Engineer: A phenylalanine on a loop of our target, an Smr domain protein from Bacillota, sits between the heavy and light chains of an antibody Fv.

The target sequence is: MNRKGGMTMIRYVTAQQVEIDIHEMKREQAKKYLERFLSSANGNVREVTVIHGFSGGTVLRDMVQKGLKHHRIKAKLRSFNPGITILELN

The starting Fv is: VH: QVQLVQSGAEVKKPGASVKVSCKASGYTYKYASINWMRQAPGQGLEWMGWIALDSGLTTYADKFQGRVTFTLDTSISTAYMELSRLRSDDTAVYYCARSAPGLRLASLHYWGQGTLVTVSS VL: DVVMTQSPLSLPVTLGQPASISCRSSQSFDEDDDYTNLHWYLQKPGQSPQLLIYLVSRRASGVPDRFSGSGSGTDFTLKISRVEAEDVGVYYCMQLQNYRATFGQGTKLEIK

A model of the two together, with the target as the first chain:
Amino acid sequence: MNRKGGMTMIRYVTAQQVEIDIHEMKREQAKKYLERFLSSANGNVREVTVIHGFSGGTVLRDMVQKGLKHHRIKAKLRSFNPGITILELN
Amino acid sequence: QVQLVQSGAEVKKPGASVKVSCKASGYTYKYASINWMRQAPGQGLEWMGWIALDSGLTTYADKFQGRVTFTLDTSISTAYMELSRLRSDDTAVYYCARSAPGLRLASLHYWGQGTLVTVSS
Amino acid sequence: DVVMTQSPLSLPVTLGQPASISCRSSQSFDEDDDYTNLHWYLQKPGQSPQLLIYLVSRRASGVPDRFSGSGSGTDFTLKISRVEAEDVGVYYCMQLQNYRATFGQGTKLEIK
Repeated sequence: MNRKGGMTMIRYVTAQQVEIDIHEMKREQAKKYLERFLSSANGNVREVTVIHGFSGGTVLRDMVQKGLKHHRIKAKLRSFNPGITILELN
Repeated sequence: QVQLVQSGAEVKKPGASVKVSCKASGYTYKYASINWMRQAPGQGLEWMGWIALDSGLTTYADKFQGRVTFTLDTSISTAYMELSRLRSDDTAVYYCARSAPGLRLASLHYWGQGTLVTVSS
Repeated sequence: DVVMTQSPLSLPVTLGQPASISCRSSQSFDEDDDYTNLHWYLQKPGQSPQLLIYLVSRRASGVPDRFSGSGSGTDFTLKISRVEAEDVGVYYCMQLQNYRATFGQGTKLEIK
């Protein structure tokens, strides 16, 4: 990940709750990044908040909500905020 | 731990505007939203819209589009709802409510005490 | 707009008896969503609303297990297995679809 903005992409809010900010990434990079995180995530991680944005387009949101598949994902939650999606993990 | 405290009751004339404040104390989750509802005397709850805390993005119910504005002042942890061109049928208790983190992010977990706005002709 | 229709609008109940409240959506929830954003609130007399049930069937913190929620598609139900005096108030369902919410009309539960 050599060309990120100046922000930390991953933040552990607790051992079980992680925030991942992908909103400045390209779709292909973001998908691979999320898949790698999910494959290596500690088993205690239960919830991932994905910050994908929507005002510059819905490409990332659609990828997270419709396109992202991984065996650790139990379910996906939409909220009031169209710029984020919650992933519940096994 | 989270409390939402709203500004006091207001009496307005038709055609005026009202601005209701909603101050959060305690922990604020930046990806939550503040939703605004109202309840006319003897009537049910009516959703007016929301504002996202992280971005200031707003969505307004169609009924209020063009008359309502939501704003934030993050320096004092306060959200505002301003309703313009008031009519007598805008008489109601106005509520703010905030979502909680996680699976409760799409529900309204924390509620303010309500603000009565009376519009007398 | 999505219209949420509750039934009954007035529900007198004898203490200790069960109660059931129906909520119907004019628009079916997206079957591709893993969760259904259908929530229930109770407004006790003189109080602000409080969250009771979220995501159809999950009880909010501190809500007794005599409250349960169920349903799918357009039809949802809140049940109280044994009504207590503290359960008096107005019950609202609320939907969230396409980032926009609507409430049902409310069901006033009273002890008869």

Numbering is sequential along each chain, not by an antibody scheme. What holds that phenylalanine?

Analyst: That is target Phe80, surrounded by heavy-chain Asn35, Trp50 and Leu108 and light-chain Leu96 and Tyr99. However plausible they seem, all the structures and binding effects here are computed, not measured.

Engineer: Is changing heavy-chain Leu105 to Phe, in CDR-H3, harmful or helpful to the complex?

Analyst: Neither; it is predicted to be roughly neutral. Both side chains lie against target Ser79, Ile84 and Ile86, so the ring reaches no new partner. Neighbouring contacts with target Leu77 and Ser79 drop out, as does the hydrogen bond from light-chain Asn37 to the backbone of target Arg78. The starting design remains the current lead.

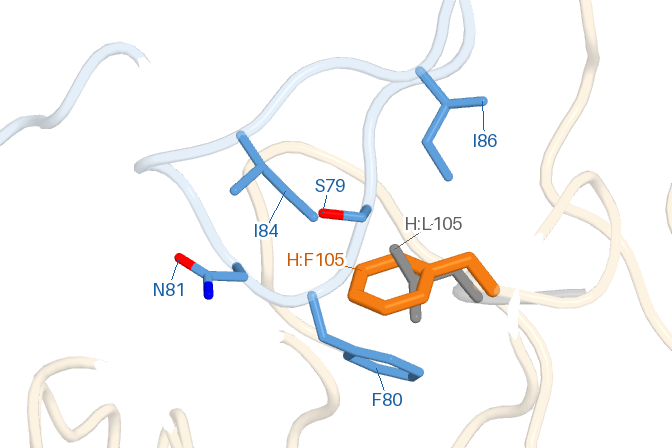
Heavy-chain Leu105 to Phe, with the old side chain gray, the new one orange, and target residues including Ser79, Ile84 and Ile86 blue. In every panel, a dashed line is a polar contact in that particular model; only those that persist from model to model count as bonds in the text.

Engineer: Up, down or flat: how does light-chain Asp32 to Ala, in CDR-L1, affect binding?

Analyst: Flat, in the prediction. The aspartate forms a salt bridge with target Lys66, while alanine makes no lasting contact. That charge pair apparently contributes little, as is common where water competes for both partners. Asp32 stays.

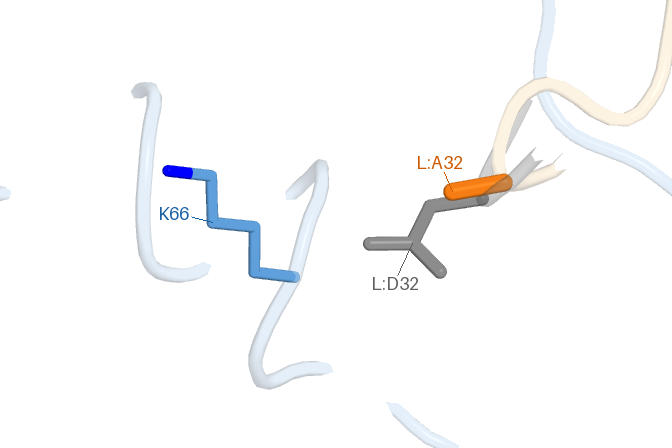
Light-chain Asp32 to Ala, shown with target Lys66.

Engineer: Does heavy-chain Leu57 to Phe, in CDR-H2, reduce affinity?

Analyst: No, it leaves the predicted affinity about as it is. Either residue rests against Phe54 on a target loop. Leucine seems to supply enough hydrophobic surface there, and it is retained.

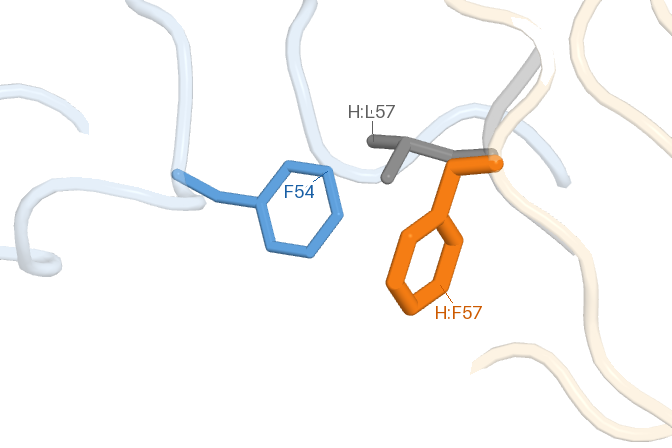
Heavy-chain Leu57 to Phe, beside target Phe54.

Engineer: Can heavy-chain Ser33 to Thr, in CDR-H1, be regarded as beneficial?

Analyst: Yes, it is predicted to be beneficial. Serine only grazes target Phe80, whereas threonine packs against both Phe80 and Asn81. Light-chain Ala101 also comes into contact with the Phe80 ring. The extra methyl group probably fills a small gap beside this loop while preserving the hydroxyl. This variant becomes the current lead.

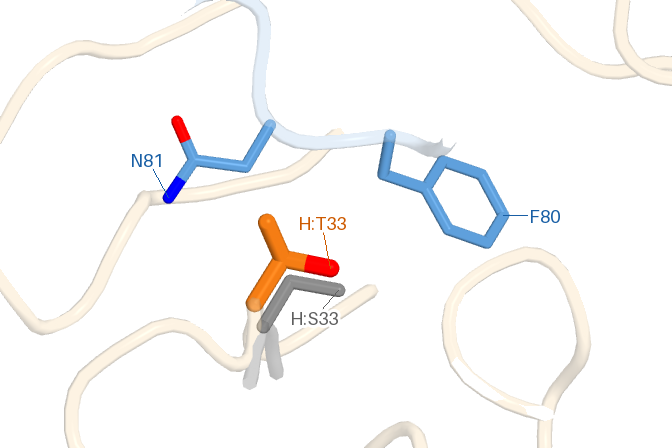
Heavy-chain Ser33 to Thr, with target Phe80 and Asn81.

Engineer: Would you classify heavy-chain Arg104 to Leu as affinity-enhancing, affinity-reducing or neutral?

Analyst: Neutral, as modelled. Neither side chain at this CDR-H3 position keeps hold of the target, which may be why replacing a charge with a hydrocarbon matters so little. The change is not kept.

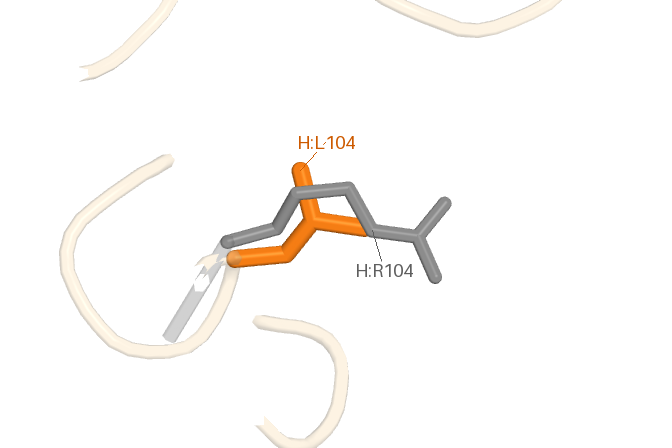
Heavy-chain Arg104 to Leu, with no target residue near enough to draw.

Engineer: Does heavy-chain Ser107 to Val, also in CDR-H3, help or harm the complex?

Analyst: It is predicted to help. Both residues merely brush target Phe80, so the local contacts don't explain the gain. Elsewhere in the heavy chain, Tyr29 gains packing and a hydrogen bond with target Glu19, while Tyr31 and Thr33 lose contacts with target Asn81, and Leu105 with target Ser79. The branched valine may steady the loop's shape. It joins Thr33 in the current lead.

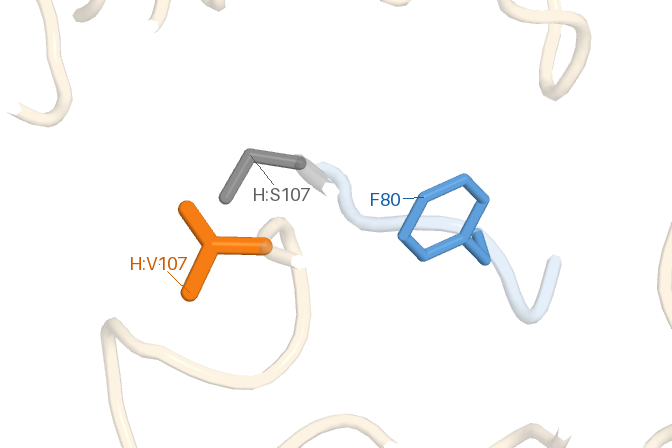
Heavy-chain Ser107 to Val, near target Phe80.

Engineer: With heavy-chain Leu108 to Phe, the next position along, does binding go up, go down or stay flat?

Analyst: Predicted binding goes down. Like leucine, the new ring contacts target Phe80. Light-chain Ala101 also gains contact with Phe80, and light-chain Arg58 no longer sits by the like charge of target Lys74, but neither shift suggests a penalty. My inference is that the ring fits this space less well. Leu108 stays.

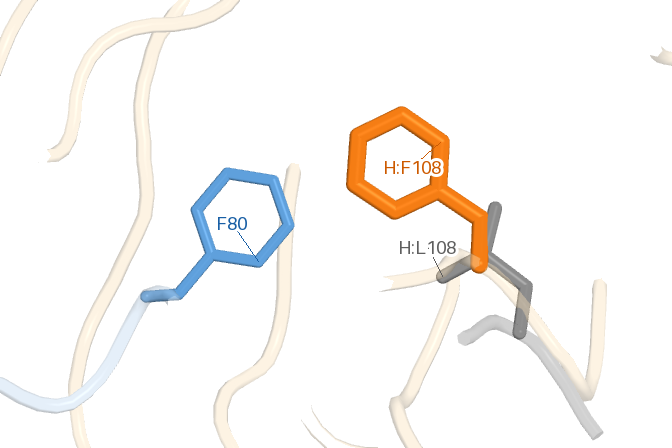
Heavy-chain Leu108 to Phe, beside target Phe80.

Engineer: Does heavy-chain Tyr29 to Ser, in CDR-H1, lower affinity?

Analyst: No, it raises the computed affinity. Tyrosine both packs against and hydrogen-bonds to Glu19 on a target strand, and serine keeps just the hydrogen bond. Meanwhile heavy-chain Trp50, Pro101 and Leu103 pick up contacts with target Asn81, Val13 and Glu47, respectively. A shorter hydroxyl-bearing side chain may satisfy the carboxylate while letting the other loops settle closer. Ser29 is carried forward.

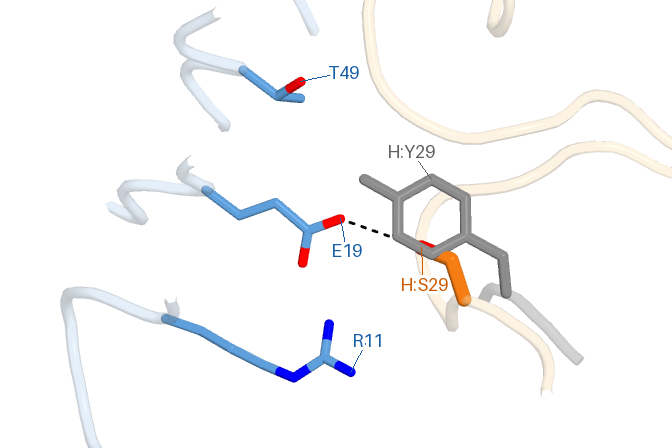
Heavy-chain Tyr29 to Ser, with target Arg11, Glu19 and Thr49.

Engineer: Is heavy-chain Tyr31 to Arg, in the same loop, beneficial for engaging the target?

Analyst: No, it is predicted to be inconsequential. Tyrosine lies across target Glu19, Ile51 and Ile84. Arginine keeps the packing with Glu19 and Ile51 and adds a salt bridge to Glu19, but gives up Ile84. The gain and loss may offset each other, and the current lead is unchanged.

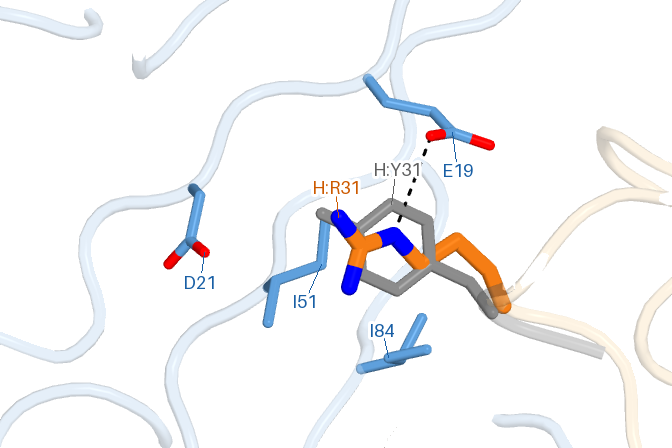
Heavy-chain Tyr31 to Arg, with target Glu19, Asp21, Ile51 and Ile84.

Engineer: And heavy-chain Tyr31 to Gly: enhancing, reducing or neutral?

Analyst: Neutral for predicted affinity. The ring's packing disappears, and glycine makes a backbone hydrogen bond to target Asn81. Neighbours may compensate: heavy-chain Tyr27 meets target Arg11 and hydrogen-bonds to Glu19, and heavy-chain Lys30 forms a salt bridge with target Asp21. Tyr31 stays, though its ring looks dispensable.

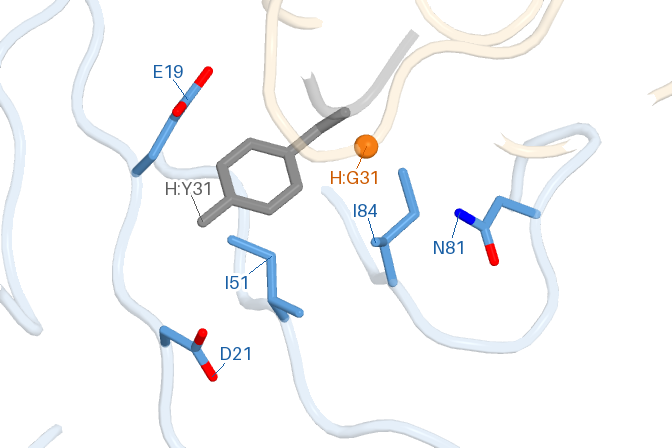
Heavy-chain Tyr31 to Gly, with target Glu19, Asp21, Ile51, Asn81 and Ile84.

Engineer: Is heavy-chain Leu108 to Ile harmful or helpful?

Analyst: Harmful, according to the prediction. Isoleucine still touches target Phe80. Heavy-chain Tyr31 loses target Ile84 while heavy-chain Leu105 gains it, and contacts appear at target Leu77 and Arg61, so the contacts offer no clear cause. Since both a ring and leucine's own isomer fare worse, shape probably matters here beyond hydrophobicity. The current lead keeps leucine.

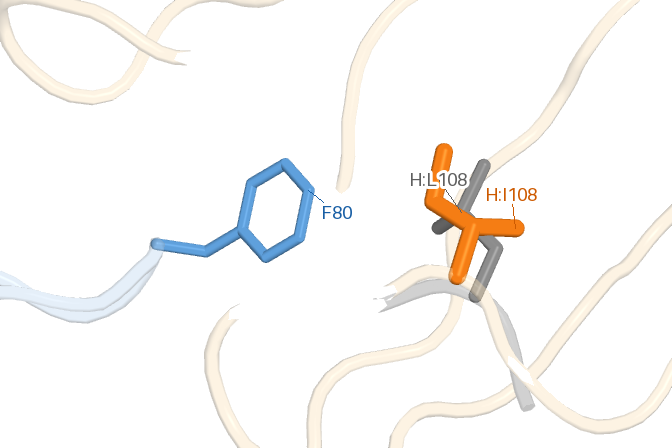
Heavy-chain Leu108 to Ile, beside target Phe80.

Engineer: Up, down or flat for heavy-chain Ser99 to Gly, at the start of CDR-H3?

Analyst: Modelled binding goes up. Neither residue has a persistent target contact, so the effect is presumably indirect. Heavy-chain Tyr31 gains a backbone hydrogen bond to target Asn81, and heavy-chain Thr33 packs there as Trp50 lets go. The backbone of heavy-chain Pro101 also bonds to target Gln17. Glycine may give the loops room or freedom to adjust. This variant is now the current lead.

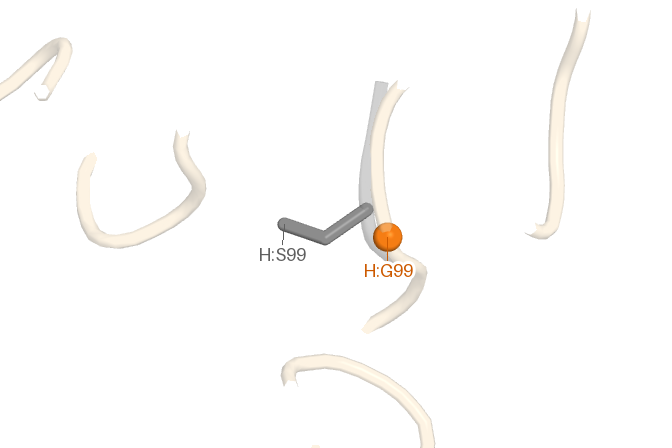
Heavy-chain Ser99 to Gly, with no target residue close enough to show.

Engineer: Does heavy-chain Leu103 to Ile, in CDR-H3, reduce affinity?

Analyst: No, the expected affinity is much the same. Both make a backbone hydrogen bond to target Glu47 and sit against Glu47, Leu77 and Glu88. Only leucine reaches target Ile86, but that contact seems expendable. Leu103 is retained.

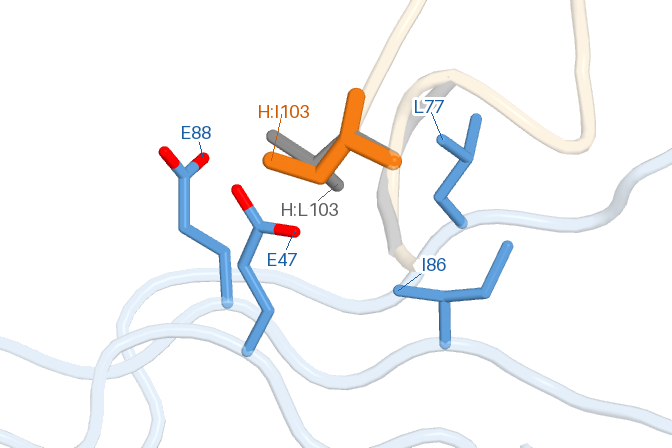
Heavy-chain Leu103 to Ile, with target Glu47, Leu77, Ile86 and Glu88.

Engineer: Can light-chain Arg58 to Lys, in CDR-L2, be counted as a benefit?

Analyst: No, it makes little predicted difference. Arginine forms a salt bridge with target Glu88 but also lies near the positive charge of target Lys74. Lysine only skims Glu88 and avoids Lys74, so an attraction and a repulsion may vanish together. Arg58 stays.

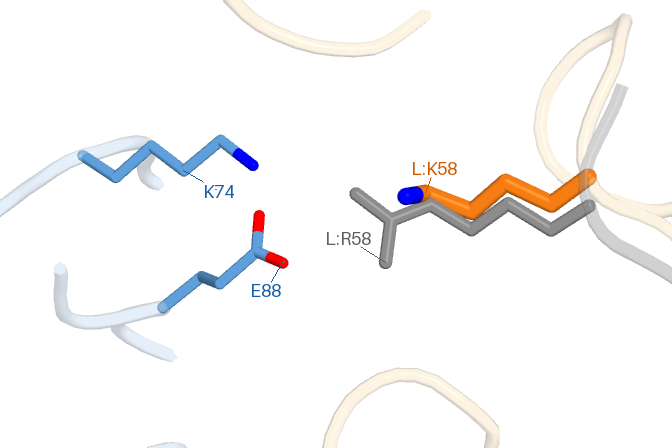
Light-chain Arg58 to Lys, with target Lys74 and Glu88.

Engineer: How would you class heavy-chain Pro101 to Leu, in CDR-H3: enhancing, reducing or neutral?

Analyst: Neutral, by the computation. Proline rests on target Val13 and hydrogen-bonds to Gln17 through its backbone. Leucine packs against both but lacks that bond, apparently an even trade. The proline is kept.

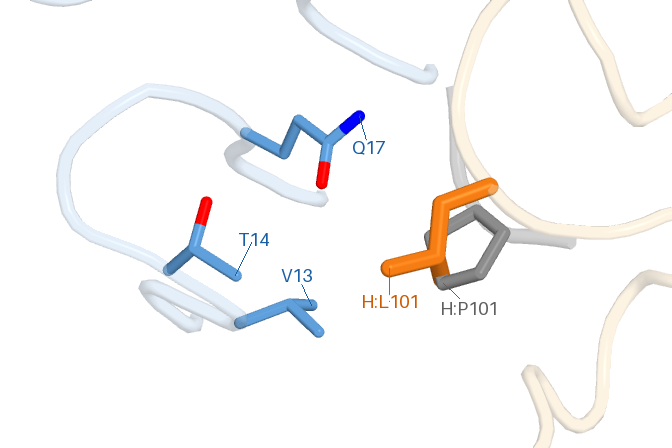
Heavy-chain Pro101 to Leu, with target Val13, Thr14 and Gln17.

Engineer: Is heavy-chain Ala106 to Phe, in the same loop, helpful or harmful?

Analyst: Harmful, with a large predicted loss. Alanine nestles against target Leu77 and Ser79. Phenylalanine keeps Ser79 but leaves Leu77 for Phe80 and Ile86. Heavy-chain Tyr31 and Thr33 lose their hold on target Asn81, and heavy-chain Trp50 loses target Pro82. The bulky ring probably wedges the target loop away from its other partners. The change is dropped.

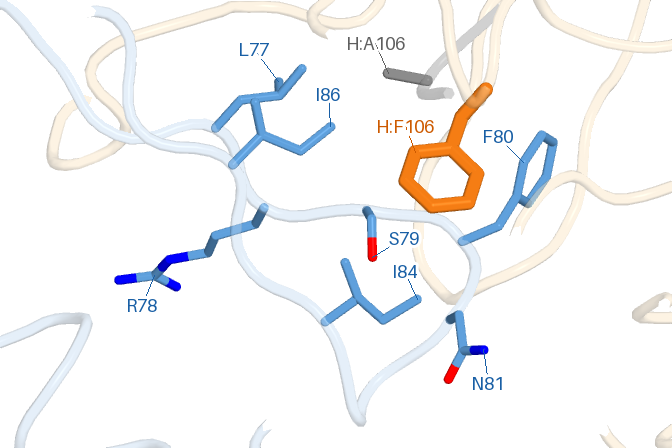
Heavy-chain Ala106 to Phe, with target residues including Leu77, Ser79, Phe80 and Ile86.

Engineer: Which variant ranks highest overall?

Analyst: The one combining heavy-chain Tyr29 to Ser, Ser33 to Thr, Ser99 to Gly and Ser107 to Val. It is predicted to bind far better than the starting design, and its interface is modelled with confidence.

Its sequence is: VH: QVQLVQSGAEVKKPGASVKVSCKASGYTSKYATINWMRQAPGQGLEWMGWIALDSGLTTYADKFQGRVTFTLDTSISTAYMELSRLRSDDTAVYYCARGAPGLRLAVLHYWGQGTLVTVSS VL: DVVMTQSPLSLPVTLGQPASISCRSSQSFDEDDDYTNLHWYLQKPGQSPQLLIYLVSRRASGVPDRFSGSGSGTDFTLKISRVEAEDVGVYYCMQLQNYRATFGQGTKLEIK

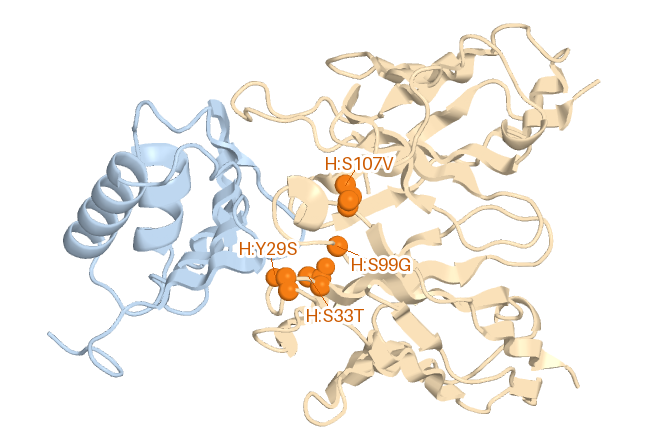
The whole final complex, with the target pale blue, the binder pale orange and the side chains that differ from the start as orange spheres.

Engineer: So what does this target want from a binder?

Analyst: The predictions favor a close fit around the target loop from Ser79 to Pro82. Heavy-chain Thr33, Asn35, Trp50 and Leu108 enclose its Phe80 together with light-chain Leu96 and Tyr99. Hydrophobic side chains at heavy-chain 103 and 105 cover the adjoining strands at target Leu77, Ile84 and Ile86. Light-chain Asp30 and Asp33 pair with target Arg78, although no variant tests them.

In the heavy chain, the predictions favor threonine at 33, a short hydrogen-bond donor at 29 facing target Glu19, and glycine at 99 and valine at 107, which probably act through loop shape. Heavy-chain 31, 57, 101, 103, 104 and 105 and light-chain 32 and 58 tolerate the alternatives tried, with no clear gain. What to avoid is a large ring or an ill-fitting shape beside target Phe80: keep leucine at heavy-chain 108 and, above all, keep heavy-chain 106 small.